Designing a nanobody against a Chloroflexota VOC family protein

The surface covered by the nanobody in this study is a patch of loops and short stretches of strand on its target, a VOC family protein from Chloroflexota. All structures and outcomes here are computational estimates, and none has been measured.

Target sequence: MREDGMQVKGLTWLGLRTTQFEEMVKFFRDVMGMQPIRDDPEIAGFQLTNGTQLELYRPEEPFHAFFTTGPVVAFWVDDVDAARATMEAAGIEFIGPIQRAGKTRWNHFRAPDGTVFEILSRADEES

Starting nanobody: QVQLQESGGGLVQAGGSLRLSCAASGNIDSFYGVGWYRQAPGKEREFVAAIVVDGTLLYADSVKGRFTISRDNAKNTVYLQMNSLKPEDTAVYYCASFAGYYWGQGTQVTVSS

This is the structural model for those sequences.
């Protein structure tokens, strides 16, 4: 049994870097019927009915240039800081420092075969 | 709330230099994945330079060798040093973070011939 912060509670986000951006946007919007929530020149985002989000990136989108191993899935955990410490002790390589925006913290890592994944948590605001 | 504020724009003659700053405030400890974009009147916003979360520096071909992006971790500030400026660099420059979730309001750069 894992300690706090390492219970994997679900899949909460998927990011995909694709060389066929327009075709993939049409696929998720028109064939899969997903609700668009973001429509930027290099990024498209969709919301699933269960709250999970899917994002698509052009190859020219610079912030996700390391998404080279296929779709990147975010595992929802209680505490990204604690989870990272546990995973590093197990030899897992993390990519960059823990990122934070609002209540959300996340960090990308490489699985043992090199596949890029992410852990993500939400923190309540103080009080 | 994360807020980004650009500064350092202005009017400069061709061949001159400017340094833009992007200061982050709000509930953010430190971050990578910060970039600069620019938009000239009547044109689409275009990528200029970025620091990726793994520390990699990326530049648009049109600015490579002339612009340098850097970060001051102590001040949570990202800089864009722009050298050898050309009239086609005239634009409003925007700072963006976290794949464009947070944008600044922009700072005008005007390069006269």
């Amino acid at each position: 049994m894992r300690e706090d912060g390492m219970q994997v509670k679900g899949l909460t986000w998927l990011g995909l870097r694709t060389t066929q951006f327009e075709e993939m946007v049409k696929f998720f919007r028109d064939v899969m019927g997903m609700q668009p929530i973001r429509d930027d020149p290099e990024i498209a985002g969709f919301q699933l009915t269960n709250g999970t989000q899917l994002e698509l990136y052009r190859p020219e989108e610079p912030f996700h240039a390391f998404f080279t191993t296929g779709p990147v899935v975010a595992f929802w955990v209680d505490d990204v800081d604690a989870a990272r410490a546990t995973m590093e002790a197990a030899g897992i390589e993390f990519i960059g420092p823990i990122q934070r925006a609002g209540k959300t913290r996340w960090n990308h890592f490489r699985a043992p075969d090199g596949t890029v994944f992410e852990i993500l948590s939400r923190a309540d605001e103080e009080s | 709330q994360v807020q980004l504020q650009e500064s350092g724009g202005g009017l400069v003659q061709a061949g001159g230099s400017l340094r833009l700053s992007c200061a982050a405030s709000g509930n953010i400890d430190s971050f990578y994945g910060v970039g600069w974009y620019r938009q000239a009147p009547g044109k689409e916003r275009e990528f200029v330079a970025a620091i990726v979360v793994d520390g990699t520096l990326l530049y648009a071909d049109s600015v490579k060798g002339r612009f340098t992006i850097s970060r001051d971790n102590a001040k949570n500030t990202v800089y864009l040093q722009m050298n050898s400026l050309k009239p086609e660099d005239t634009a409003v420059y925007y700072c963006a973070s976290f794949a464009g979730y947070y944008w600044g309001q922009g700072t005008q750069v005007t390069v006269s011939s």

Residues are numbered sequentially along each chain, without an antibody numbering scheme. Every substitution is in the binder, whose binding loops are called CDR1, CDR2 and CDR3. Each design is built from and compared with the best so far, the current lead.

1. How does the starting nanobody respond to Y32H, G33N, A50G and F98G? The design ranks higher and becomes the current lead, gaining a defined placement that the start lacks. In CDR1, His32 rests against target Pro97, while Asn33 meets target Phe63 and hydrogen-bonds to target Gln99. Gly50 in CDR2 only grazes target Pro62, and Gly98 in CDR3 makes no consistent contact. The CDR1 contacts and the removal of a bulky ring may both help, but no substitution can be credited alone.

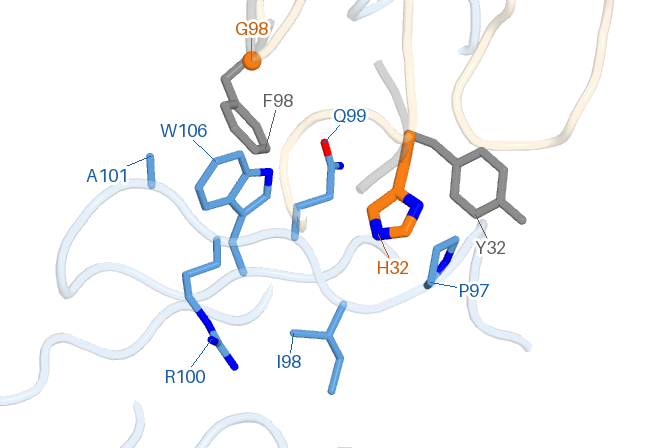
Y32H and F98G are shown near target Pro97, Gln99 and Trp106, with old side chains gray, new ones orange and target residues blue. Only one of the repeated predictions is pictured each time, with dashes for its possible hydrogen bonds; the text follows the consensus of the predictions, so the two can differ.

2. What follows from N33T, D54S, S97L and G100A? This design ranks far lower and cannot be placed reliably on the target. In the current lead, the backbone of binder Gly100 hydrogen-bonds to target Arg38, while binder Asp54 and Ser97 make only glancing contacts. Alanine may restrict that backbone, and threonine may miss the bond that binder Asn33 makes to target Gln99.

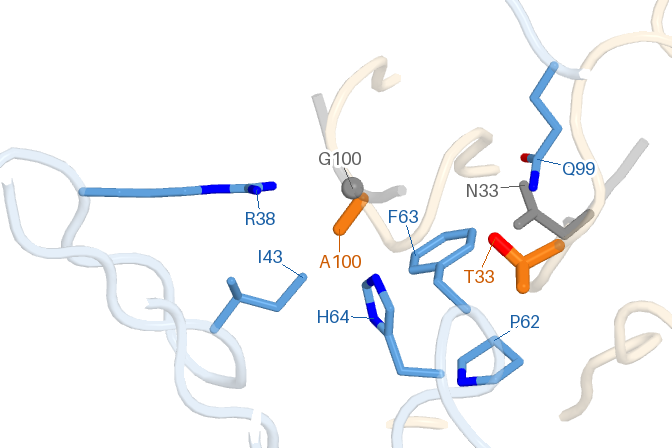
G100A and N33T are overlaid on the earlier pose, near target Arg38, Phe63 and Gln99.

3. Where does Y101R place on its own? It ranks lower than the current lead. Tyr101 in CDR3 lies against target Arg38 and hydrogen-bonds to both it and target Glu55. Arginine forms a salt bridge with that glutamate but brings its positive charge close to target Arg38. In this setting, the bridge seems insufficient to offset the repulsion and the lost tyrosine contacts.

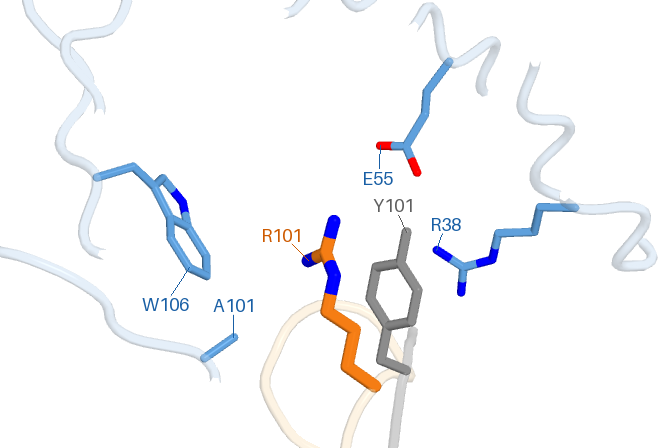
Y101R appears with target Arg38, Glu55 and Trp106.

4. How do S97Q, A99K, G100K and Y101M fare together in CDR3? The design ranks far lower, with no dependable binding geometry. The current lead hydrogen-bonds to target Arg38 through binder Tyr101 and the backbones of binder Ala99 and Gly100. Lysines near that arginine could be repelled, and methionine lacks the tyrosine hydroxyl.

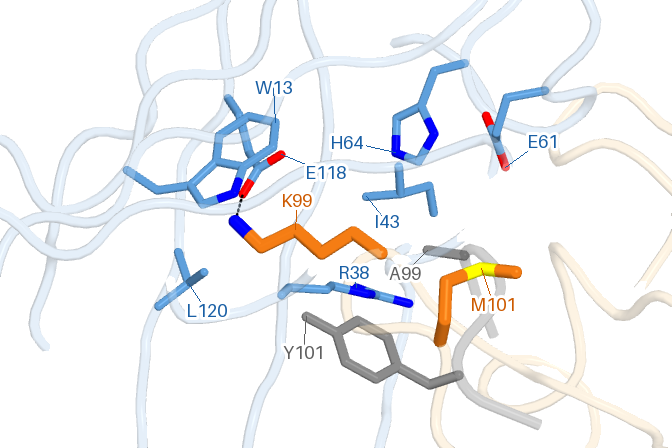
A99K and Y101M are drawn with target Arg38, Ile43 and Glu61.

5. What does Y101P do? It ranks far lower, and the nanobody's placement becomes uncertain. Proline cannot reproduce the hydrogen bonds from binder Tyr101 to target Arg38 and Glu55. Its ring also constrains the backbone, which may distort CDR3.

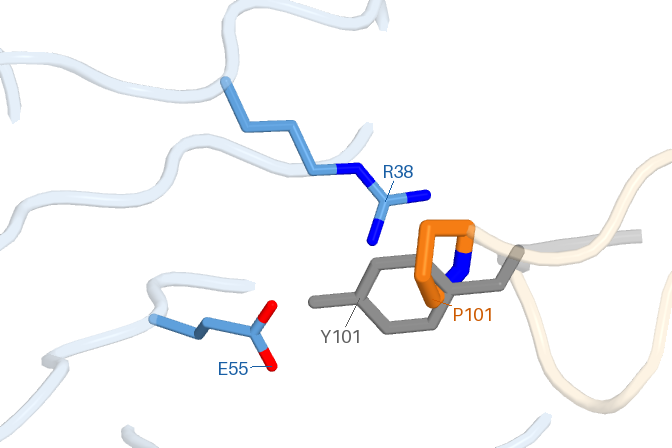
Y101P is shown beside target Arg38 and Glu55.

6. What happens with D29E and S97F? The pair ranks far lower and yields no trustworthy complex. Asp29 in CDR1 lies against target Arg100 in a salt bridge, and Ser97 in CDR3 skims target Phe63. Glutamate keeps the charge but extends its reach, while phenylalanine adds considerable bulk, so either could upset the fit.

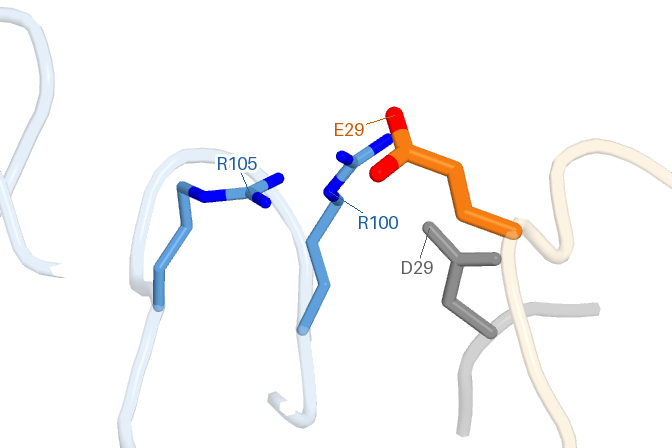
D29E is laid onto the earlier pose, beside target Arg100 and Arg105.

7. How does D54I in CDR2 compare with the current lead? It ranks far lower, without a settled position on the target. Binder Asp54 only brushes target Ile95, so a hydrophobic replacement might look like a natural match. So faint a contact does not explain the size of the drop.

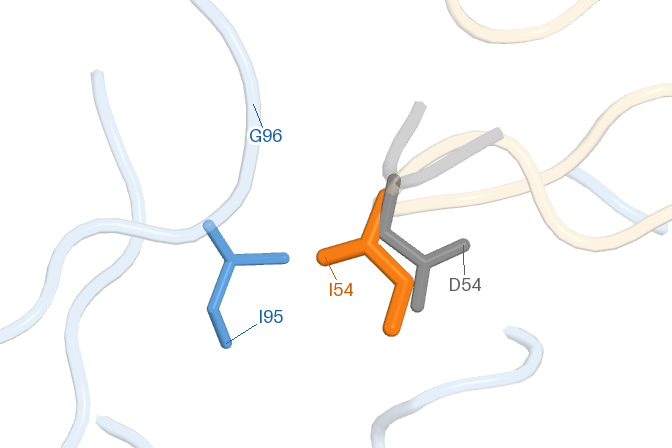
D54I is superimposed on the earlier pose, next to target Ile95 and Gly96.

8. What comes of pairing V34T with A99K? The design ranks far lower, and no reliable arrangement emerges. Val34 in CDR1 lightly touches target Pro62 and Phe63, and the backbone of binder Ala99 hydrogen-bonds to target Arg38. Lysine may again bring unwelcome positive charge, although the more polar threonine could also be responsible.

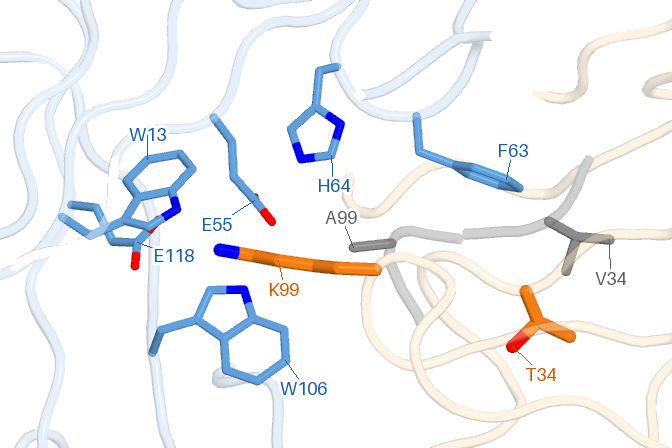
A99K and V34T appear with target Glu55, Phe63 and Trp106.

9. What is the effect of A96L in CDR3? This design ranks higher and takes over as the current lead. Where alanine scarcely reaches target Phe63, leucine presses against it, plausibly covering more of the hydrophobic ring. Other contacts shift too: binder Val52 now meets target Phe63, binder Ala99 meets target Trp106, and binder Tyr101 meets target Ile43. The backbone hydrogen bonds from binder Ala99 and Gly100 to target Arg38 disappear, suggesting that the added packing outweighs them.

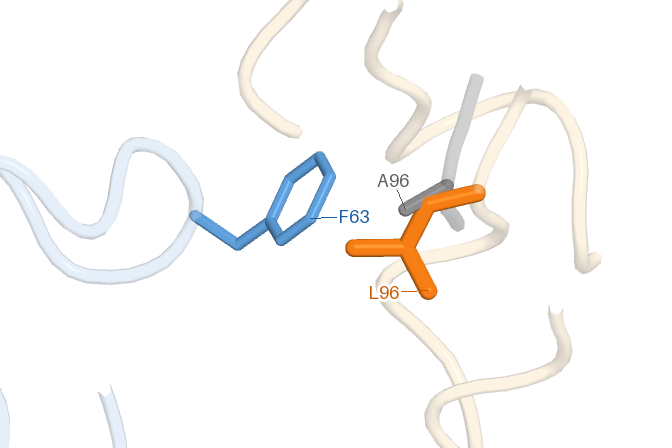
A96L is shown with target Phe63.

10. Where do I28M, D29N, N33G and L96A leave the design? It ranks far lower and has no clear docking position. In the current lead, binder Asp29 rests on target Arg100, which binder Ile28 grazes. Binder Asn33 and Leu96 both contact target Phe63, so shrinking them probably uncovers that ring, besides removing the side chain that bonds to target Gln99.

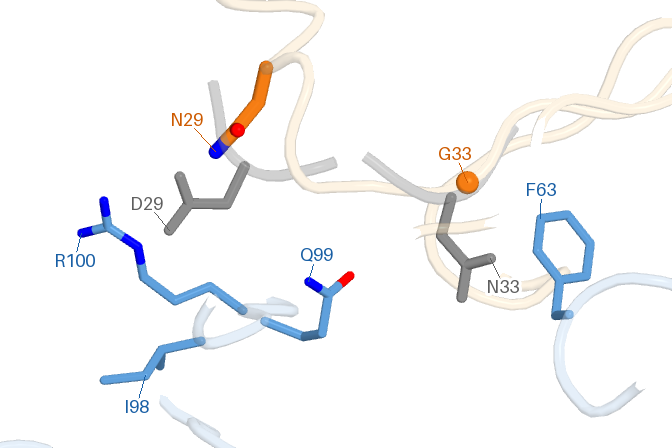
N33G and D29N are drawn near target Phe63, Gln99 and Arg100.

11. How does G98D alone turn out? It ranks far lower, leaving the complex poorly defined. Binder Gly98 makes only marginal contact with target Phe63. Aspartate may crowd the spot, put a charge in nonpolar surroundings or disfavor a backbone shape that glycine allows.

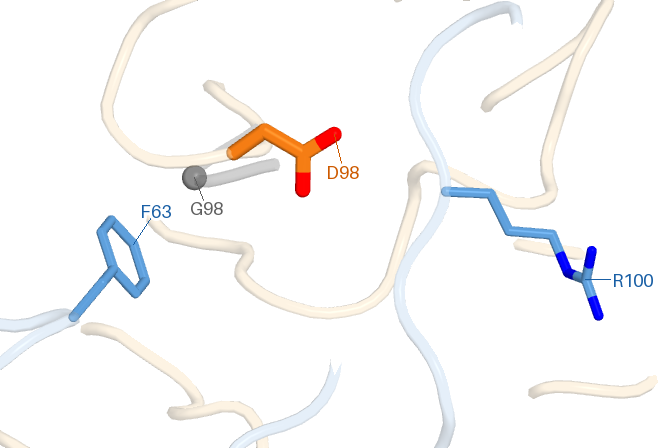
G98D appears alongside target Phe63 and Arg100.

12. What results from D29N with A99M? This pair ranks far lower and gives no convincing placement. Binder Asp29 sits against target Arg100, and binder Ala99 against target Trp106. Asparagine gives up a complementary charge and methionine may be too long for the space, but their effects cannot be separated.

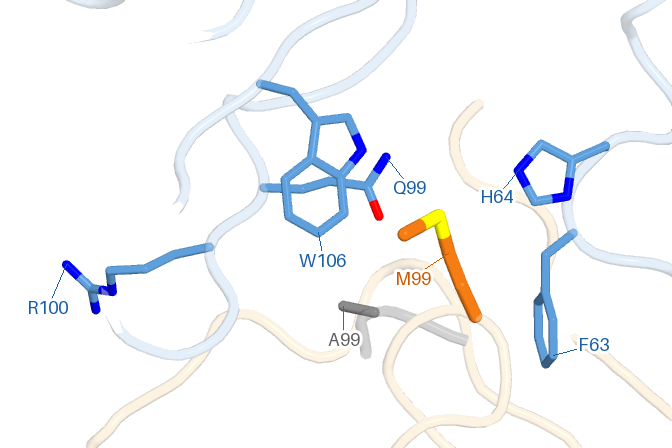
A99M is overlaid on the earlier pose, near target Phe63, Arg100 and Trp106.

13. How does a design with L58I, G98A, Y101I and Y102E rank? It ranks far lower, with its orientation unresolved. In the current lead, binder Leu58 contacts target Pro62, binder Tyr101 contacts target Ile43, and binder Tyr102 skims target Ala101 and Gly102. The isoleucines, branched near the backbone, may fit less well, and the loss of binder Gly98 is suspect given design 11.

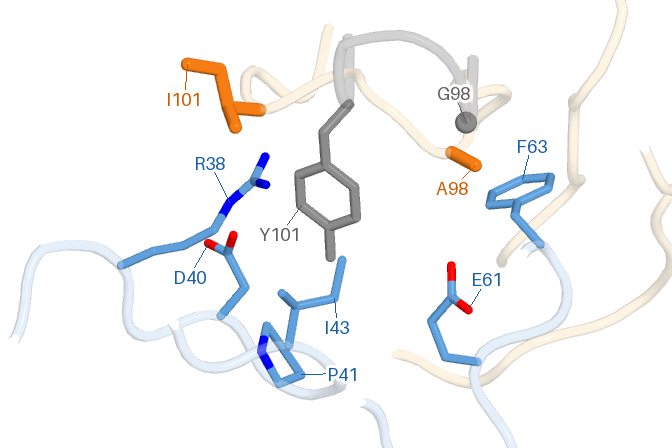
Y101I and G98A are set on the earlier pose, with target Arg38, Ile43 and Phe63.

14. What do G50A and Y101R produce together? The design ranks far higher and becomes the current lead. Binder Gly50 has no lasting contact, whereas the restored alanine nestles against target Pro62 and Phe63. Binder Arg101 keeps the tyrosine's contact with target Ile43 and forms salt bridges with target Asp40, Glu42 and Glu61, though it is still near target Arg38. This acidic cluster may compensate for the repulsion better than target Glu55 does in design 3. Both binder Leu96 and Ala50 differ from that design, however, so the gain cannot be assigned to arginine alone.

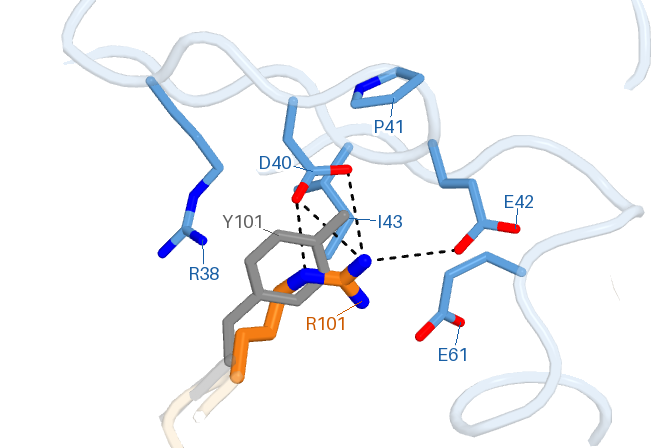
Y101R is shown among target Arg38, Asp40, Glu42, Ile43 and Glu61.

15. How do N27D in CDR1 and I51Q in CDR2 affect the ranking? The design ranks far lower. Binder residue 27 still grazes target Arg100 and now also target Gly102, while binder residue 51 remains in faint contact with target Phe63. These local changes explain little, but binder Arg101 loses its salt bridge to target Asp40, suggesting an indirect shift in the fit.

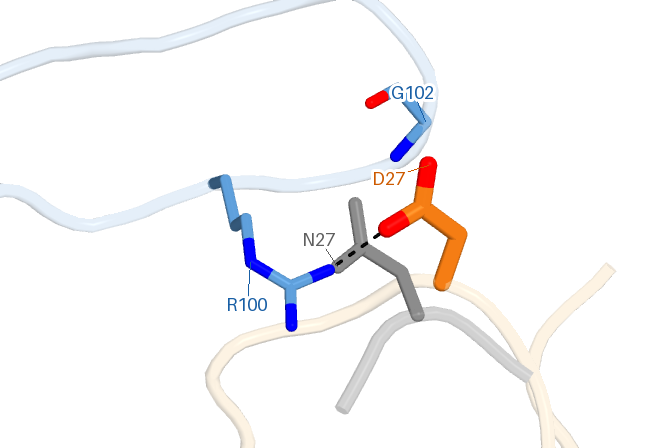
N27D appears near target Arg100 and Gly102, with the old binder laid onto the new pose.

16. What is the outcome of V53G and G100A? The design ranks far lower and lacks a credible binding arrangement. Val53 in CDR2 fits against target Phe66, Pro97 and Gln99, and glycine has no side chain to fill that space. This is a likely cost, though replacing binder Gly100, which just reaches target Ala101, may also strain CDR3.

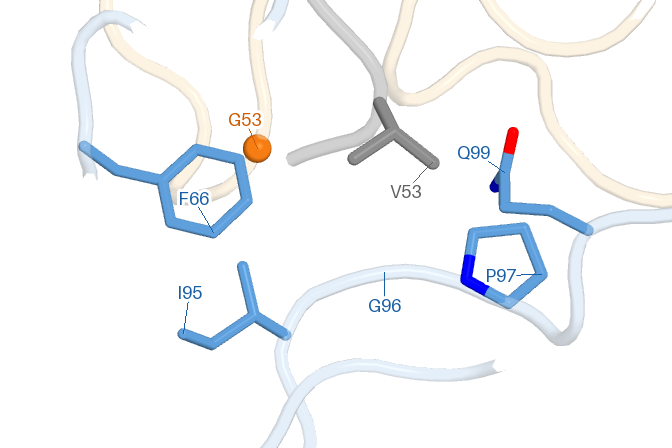
V53G is drawn with target Phe66, Pro97 and Gln99.

17. How does the combination of S30G, V52E, L58F and L96Y fare? It ranks far lower, and its position on the target is uncertain. Binder Ser30 only brushes target Arg100, but binder Val52 lies against target Phe63 and Phe66, where a charged glutamate is probably costly. Aromatic rings may also overfill the spaces that binder Leu58 and Leu96 occupy beside target Pro62 and Phe63, respectively.

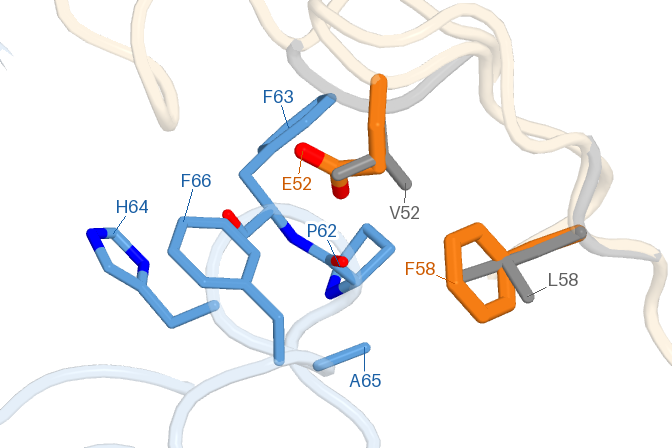
V52E and L58F are superimposed on the earlier pose, near target Pro62, Phe63 and Phe66.

Design 14 is the best overall, ranking far higher than the start with a confidently predicted interface. It carries Y32H, G33N, A96L, F98G and Y101R, and binder position 50 has returned to alanine.

Final nanobody: QVQLQESGGGLVQAGGSLRLSCAASGNIDSFHNVGWYRQAPGKEREFVAAIVVDGTLLYADSVKGRFTISRDNAKNTVYLQMNSLKPEDTAVYYCLSGAGRYWGQGTQVTVSS

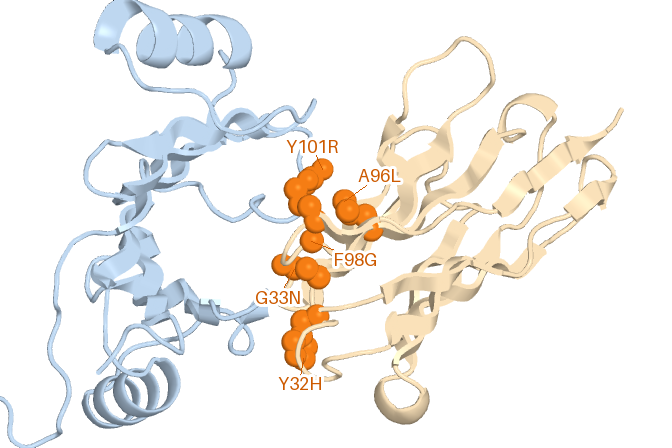
The whole final complex shows the target in pale blue and the binder in pale orange, with side chains that differ from the start as orange spheres.

Against this target, the predictions favor a close nonpolar fit over target Pro62, Phe63, Phe66 and Pro97. Small and medium aliphatic side chains supply most of it, at binder Ala50, Val52, Val53, Leu58 and Leu96, joined by the rings of binder His32 and framework Phe47. Small binder Ala99 lies against target Trp106. The favored polar contacts come from binder Asn33 to target Gln99, from framework Tyr37 to target Glu42, and from the long, positive binder Arg101, provided it can reach target Asp40, Glu42 and Glu61.

The predictions disfavor isoleucine at binder position 54, aspartate at 98 and proline at 101, each tested alone. Designs with several substitutions argue more tentatively against stripping, charging or enlarging the side chains that cover the target's phenylalanines, against adding bulk at binder positions 97 to 100, and against placing positive charge near target Arg38 without enough acidic partners.